User: The target is a MaoC-like domain-containing protein from unclassified Chloroflexota: MYFEEFSQGDKFTTRSRVVTGTDIDIFAALTGATNALFLNEEFGKKQGFRGRIAPGMLILALAVGAQYSTGLFDHIVAFLGIDKLKFLSPVYPGDTIKYNVEVIEKRETERQGRGIVVFKWVGENQEGKSVLEAEGIFLIRKREIERA

The starting nanobody, numbered sequentially rather than by an antibody scheme, is: QVQLVESGGGLVQAGDSLRLSCAASGRTSSVKNMAWFRQAPGKEREFVAAILLDNGETYYADSVRGRFTISKDNAKNTVNLRMNSLKSEDTAIYYCAAFPFGGVIIRRPRETLGYWGQGTQVTVSS

Predicted complex (target, then binder):
């Protein structure tokens, strides 16, 4: 969607995705996030969880990934930042996560041909429990004719 | 171009059931999800239910969860809404919508997004 096609208050919900132990292992191997809390079931239990948990940054990455393939983000110029990130509940292997997305702000920029859209994200598990909240800030192309 | 035709609306008593159908025709290969919305007099159009056509995943507004069931019939390009335990607050015009966005459903679209049917009236008397 182009900048003009979004309106404040627009709401979307992404496809659900199962978070697996393999996802956690790949993320840990890729990033070096190898804390025992993410990799060891018994360590997780000793910390008061049901077992190992997914890294919060993995759940954030999945939020962004779930949106890029939808056609809604086809005209993004840049991902500018994230505000108000909170990890609200643990995510375990086997949980399903989907993301509720709301357009909370649109603003013009001085540079023609693009504008800023701010999305509020709420990730929820299969029980409807919130696992993540954040605000994603994107620079999105306008439909207008090309300008230098 | 996609055409959508709703059917199955009518007048029923509270506690009754109804089944709405939406038949899609035309260039339906571009449709990635289908949804039902409703509009009561003097209110904004609101989300009821949606289904992703590729994997069958369903989504419901809180007000209808557990009472309404959305399903698809792949052989007929048809999406159905079974409405059980109807209440007077379910009275509205029910609209079918079709959207080209994969992996996501739209919960508050404007009429300029997607394709829309003409609507079918559902009236629930107490």
């Amino acid at each position: 969607m182009y900048f003009e096609e979004f309106s404040q208050g627009d709401k979307f919900t992404t496809r659900s995705r199962v978070v697996t132990g393999t996802d956690i292992d790949i993320f840990a191997a890729l990033t070096g996030a190898t804390n025992a809390l993410f990799l060891n079931e018994e360590f997780g239990k000793k910390q008061g969880f049901r077992g190992r948990i997914a890294p919060g940054m993995l759940i954030l990455a999945l939020a962004v990934g779930a949106q890029y393939s939808t056609g809604l983000f086809d005209h993004i110029v840049a991902f500018l930042g994230i505000d108000k990130l909170k990890f609200l509940s643990p995510v375990y292997p086997g949980d399903t996560i989907k993301y509720n997305v709301e357009v909370i702000e649109k603003r013009e920029t001085e540079r023609q041909g693009r504008g800023i859209v701010v999305f509020k994200w709420v990730g929820e598990n299969q029980e409807g429990k919130s696992v993540l909240e954040a605000e994603g800030i994107f620079l999105i192309r306008k439909r207008e004719i090309e300008r230098a | 171009q996609v055409q959508l035709v709703e059917s199955g609306g009518g007048l029923v008593q509270a506690g009754d059931s109804l089944r709405l159908s939406c038949a899609a025709s035309g260039r339906t290969s571009s449709v990635k999800n289908m949804a039902w919305f409703r509009q009561a007099p003097g209110k904004e159009r609101e989300f009821v239910a949606a289904i992703l056509l590729d994997n069958g995943e369903t989504y419901y507004a809180d007000s209808v969860r557990g009472r309404f069931t959305i399903s698809k019939d792949n052989a007929k390009n048809t999406v159905n809404l079974r409405m059980n335990s109807l209440k007077s607050e379910d009275t509205a015009i029910y609209y079918c919508a079709a959207f080209p966005f994969g992996g996501v459903i739209i919960r508050r679209p404007r009429e300029t997004l997607g394709y829309w049917g003409q609507g079918t009236q559902v009236t629930v008397s107490s």

Where does it sit?

Advisor: Its CDR3 pairs backbone to backbone with target K11, T13 and R15, along a strand and the adjoining loop, and covers target F12, T70 and L72. CDR2 meets target T13 through S16. These structures, and every change in binding described, are predictions rather than measurements.

User: What does I106P in CDR3 do?

Advisor: It is computed to be favorable and becomes the baseline. Proline rests on target F12, as isoleucine does. Binder V104 now reaches F12 too, while binder R107 trades its hydrogen bond to target T13 for packing. Proline's ring may hold the loop in a shape that suits the strand.

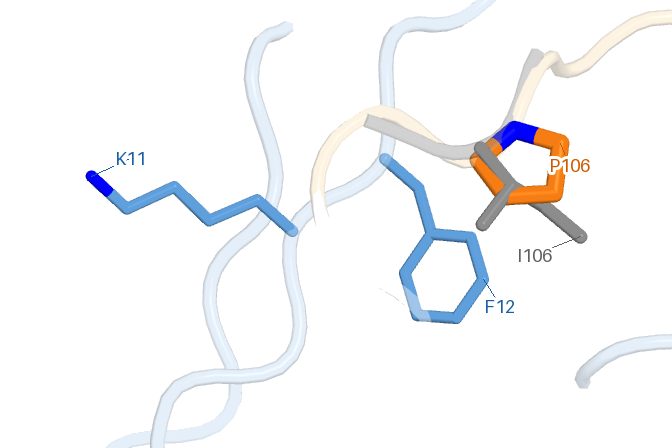
I106P beside target K11 and F12, with the old side chain gray, the new one orange and target residues blue. In every panel, a dashed line is a polar contact in that particular model; the discussion ignores those that don't recur across predictions.

User: How about E57D in CDR2 with P106K?

Advisor: This mutant ranks far lower, with no reliable placement on the target. In the baseline, binder E57 lies against target R15 and S16 and hydrogen-bonds to S16. Aspartate may be too short for that, and lysine may suit target F12 poorly, but their effects cannot be separated.

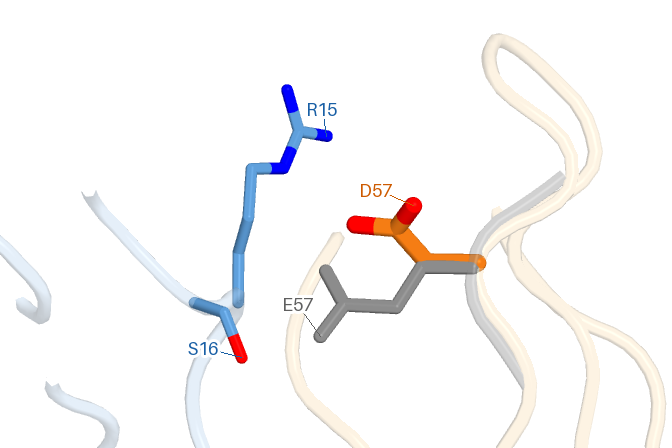
E57D overlaid on the baseline pose, near target R15 and S16.

User: And G103L, I105A and R110Y, all in CDR3?

Advisor: They give a large predicted loss, and the binding arrangement becomes uncertain. Baseline G103 and I105 make backbone hydrogen bonds with target R15 and T13, while binder R110 bonds to target S7 and the E4 backbone. Leucine could crowd the pairing, alanine favors strands less, and tyrosine may miss arginine's partners.

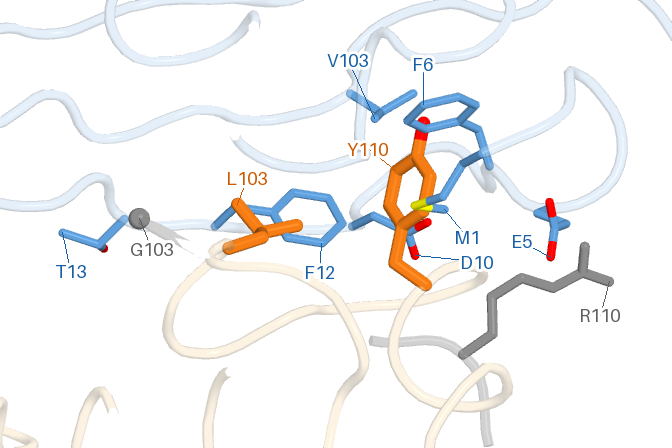
R110Y and G103L overlaid on the baseline pose, with target residues including E5, D10, F12 and T13.

User: What about G103W, P106E and R110Q?

Advisor: This is expected to be a much weaker binder, and its contacts cannot be assigned with confidence. Tryptophan adds bulk where binder glycine meets the target R15 backbone, glutamate would put charge beside target F12, and glutamine shortens the reach toward target S7. Any of these could contribute.

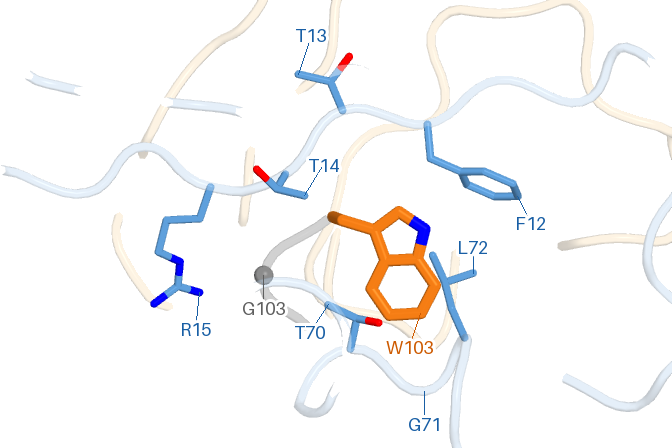
G103W overlaid on the baseline pose, among target F12 through R15 and T70 through L72.

User: What happens with G102P and V104L in CDR3?

Advisor: The pair ranks higher and is carried forward. Binder G102 only grazes target S69 and T70, whereas proline settles against T70. Leucine keeps valine's contacts with target F12, T14, T70 and L72, but not T13. Fuller coverage of this largely nonpolar patch may help, though neither mutation is isolated.

Nearby, binder R107 regains its hydrogen bond to target T13, and binder R110 gains a bond to the target E5 backbone and a salt bridge with target D10. In exchange, binder F101 and I105 stop packing against target G71 and T13, respectively, and binder R108 loses a backbone bond to target K11.

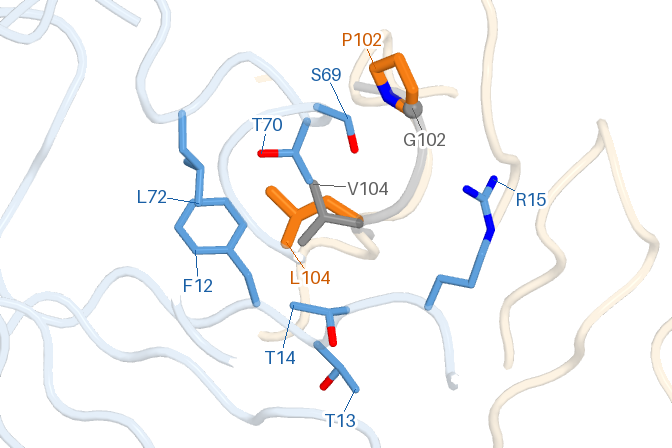
V104L and G102P with target F12 through R15, S69, T70 and L72.

User: How do D54P in CDR2 and I105R fare?

Advisor: They are computed to be strongly unfavorable, leaving no dependable model of the complex. Proline cannot keep binder D54's salt bridge to target R15 and may distort CDR2. Arginine puts a long, charged side chain where binder I105 pairs with target T13. Either or both could be responsible.

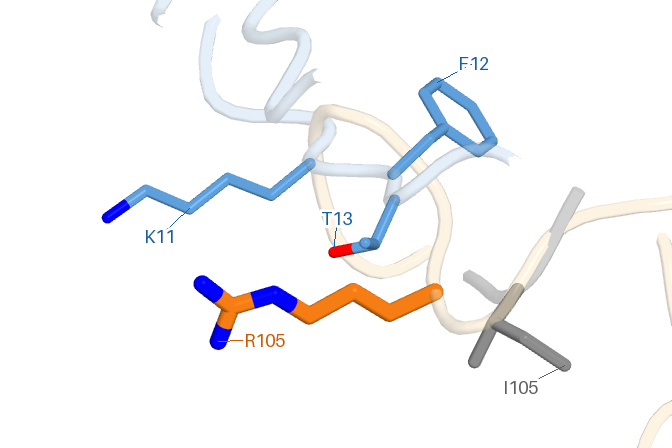
I105R overlaid on the baseline pose, beside target K11, F12 and T13.

User: And D54E alone?

Advisor: It ranks about level, so the baseline keeps D54. Both acids form the salt bridge with target R15, suggesting that this contact tolerates a little extra length.

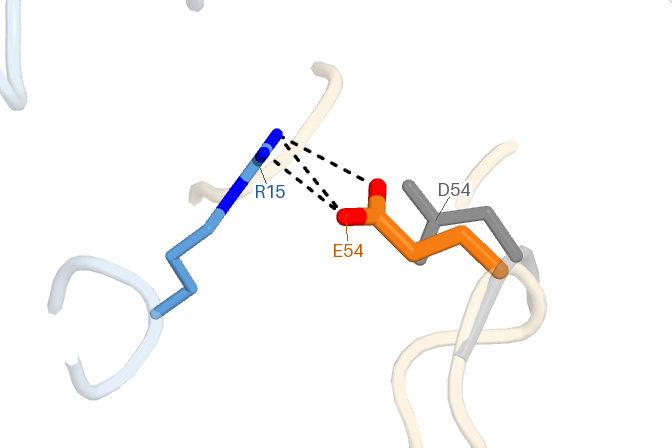
D54E beside target R15.

User: What about I105Q alone?

Advisor: It is a predicted loss. The backbone bond to target T13 survives, so the contacts do not explain it. Isoleucine branches at its beta carbon, which favors an extended backbone, and glutamine may support that shape less well.

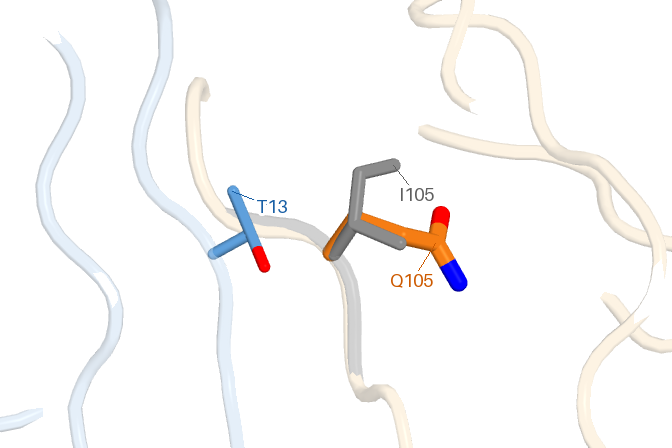
I105Q beside target T13.

User: What comes of Y59V in CDR2 with P106K?

Advisor: The mutant ranks much lower and has no convincing placement. Binder Y59 leans on target T13 and hydrogen-bonds to the T14 backbone, and valine lacks both its reach and its hydroxyl. Lysine again replaces the proline against target F12, but its own share remains unknown.

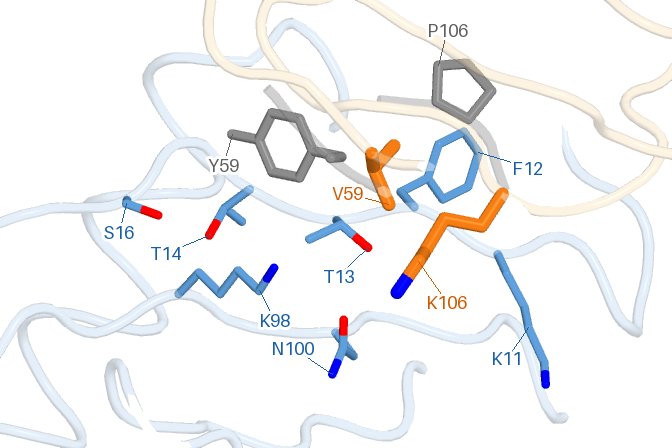
Y59V and P106K with target residues including K11 through T14 and S16.

User: How about F101L, I105V and R110K in CDR3?

Advisor: Together they give a predicted gain and become the baseline. Binder F101's contact with target M1 goes, and leucine only brushes target F12 and T70. Valine preserves the backbone bond to target T13. Lysine retains arginine's hydrogen bonds to target S7 and the E5 backbone, plus the salt bridge with target D10, but no longer packs against S7. Binder L113 also leaves target F12. These contacts do not account for the gain, and no single mutation can take the credit.

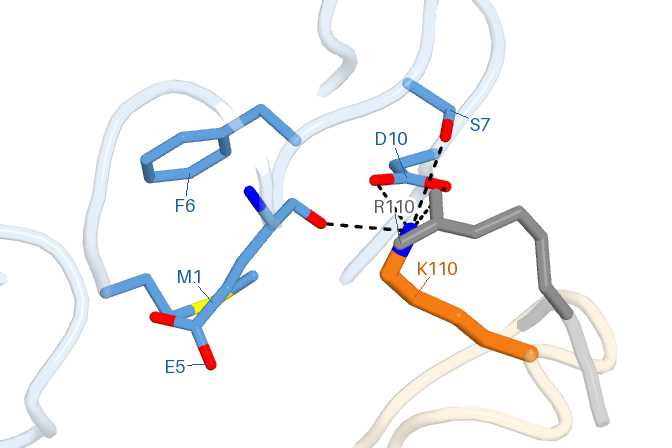
R110K among target M1, E5, F6, S7 and D10.

User: And E57D, G103Q and V105N?

Advisor: A far weaker binder is expected, with its position on the target unresolved. The mutations shorten the acid that reaches target S16, add a side chain at the pairing with target R15, and remove beta branching opposite target T13. Each is a plausible cost.

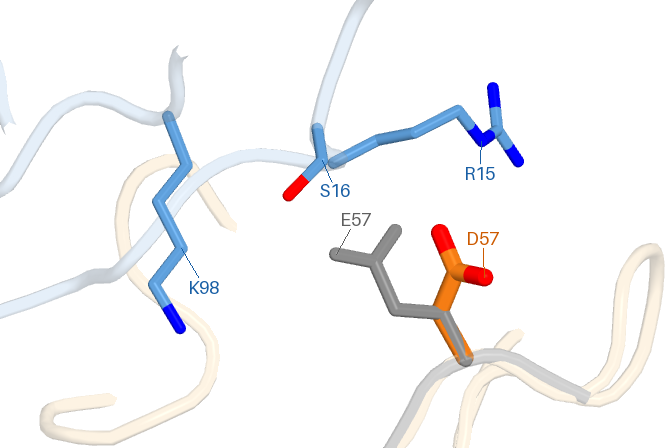
E57D overlaid on the baseline pose, near target R15, S16 and K98.

User: What do L52P in CDR2 and G103S do?

Advisor: They bring a large predicted loss. Binder L52 lies against target R15, whereas proline makes no lasting contact. Serine keeps the backbone bond and touches R15, but binder E57 stops packing there, and binder K110 loses its bond to target S7. Proline may disturb CDR2, although serine could also be costly.

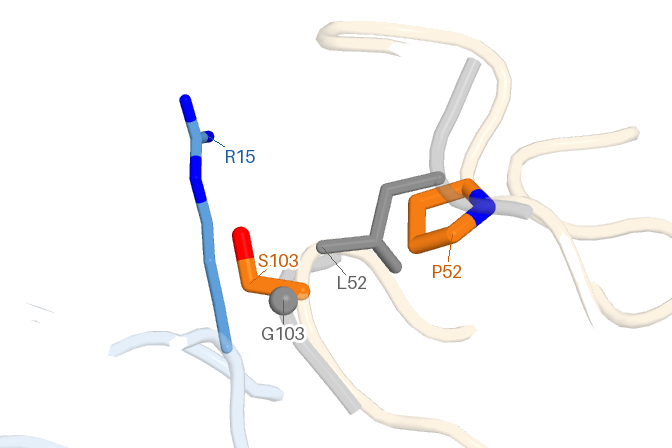
G103S and L52P around target R15.

User: And V105I alone?

Advisor: It is computed to be roughly neutral, so the baseline keeps V105. Both beta-branched residues make the backbone bond with target T13. This suggests that I105V contributes little to the earlier triple mutant's gain.

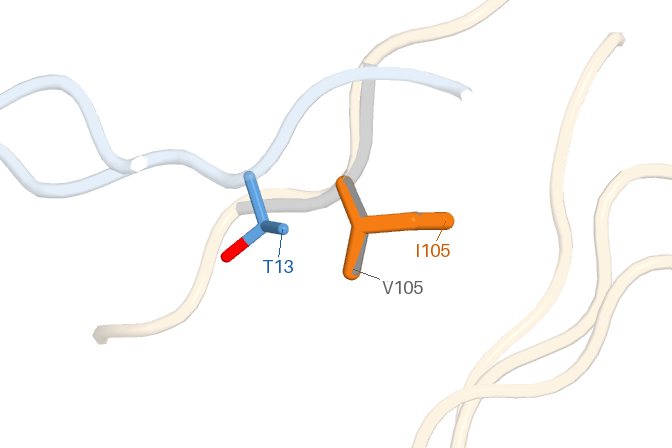
V105I beside target T13.

User: What about Y59R with G103N?

Advisor: This pair is computed to be highly unfavorable. Arginine keeps tyrosine's contacts and adds a hydrogen bond to target S16. Asparagine keeps the backbone pairing and adds bonds to target R15 and S69, while binder N55 now touches R15. However, arginine sits near the positive target K98. Repulsion there, or strain from replacing glycine, may outweigh the new bonds.

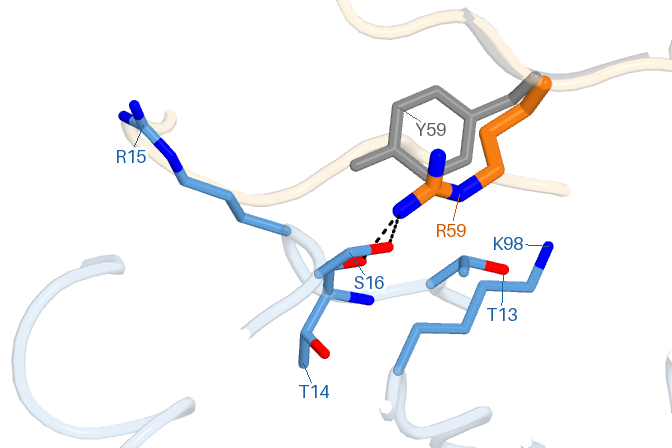
Y59R with target T13 through S16 and K98.

User: What does P106I do?

Advisor: It ranks lower, so proline stays. Both residues rest on target F12, and binder R108 even gains contact with target G9, so the contacts do not explain the loss. As with I106P, proline's advantage may lie in constraining the loop.

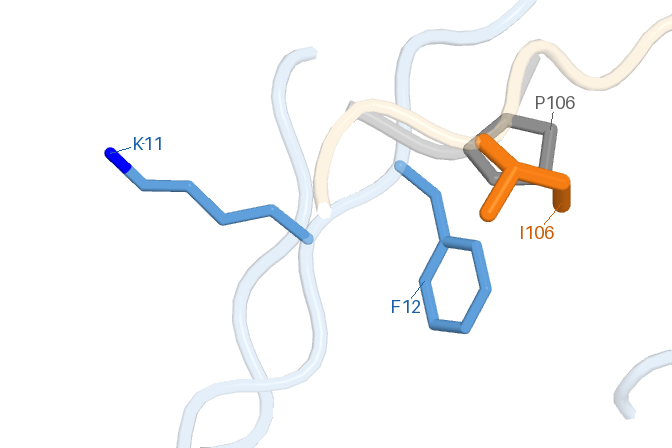
P106I beside target K11 and F12.

User: Which design ranks highest overall?

Advisor: The one carrying F101L, G102P, V104L, I105V, I106P and R110K, which ranks far above the start and has a confidently predicted interface: QVQLVESGGGLVQAGDSLRLSCAASGRTSSVKNMAWFRQAPGKEREFVAAILLDNGETYYADSVRGRFTISKDNAKNTVNLRMNSLKSEDTAIYYCAAFPLPGLVPRRPKETLGYWGQGTQVTVSS

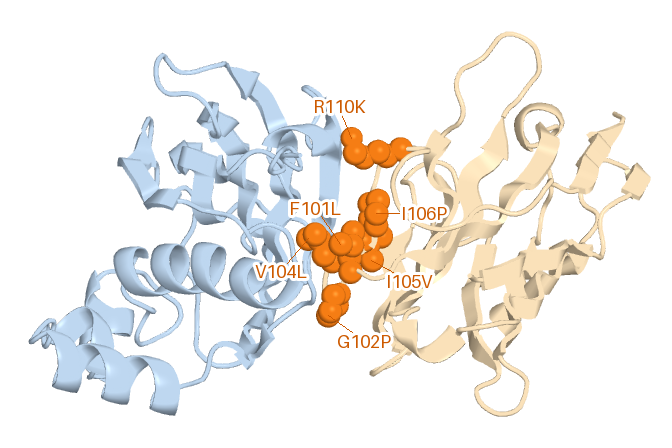
The final complex, with the target pale blue, the binder pale orange and side chains that differ from the start as orange spheres.

User: What does this target want from a binder?

Advisor: The predictions favor a CDR3 whose positions 103, 105 and 107 pair with the backbone of target R15, T13 and K11, with valine or isoleucine at 105 and proline at 106 against target F12. Binder P102 and L104 are favored as a pair over the patch around target T70, and lysine or arginine at binder 110 reaches target D10 and S7. In CDR2, they favor keeping L52 and either acid at 54 beside target R15, E57 at target S16, and Y59 at target T13 and T14.

They disfavor polar residues at binder 105. Any side chain at 103, charge at 106, proline at 52 or 54, and replacements for E57 or Y59 also look best avoided, though these appear only in combinations, so their individual costs are unknown.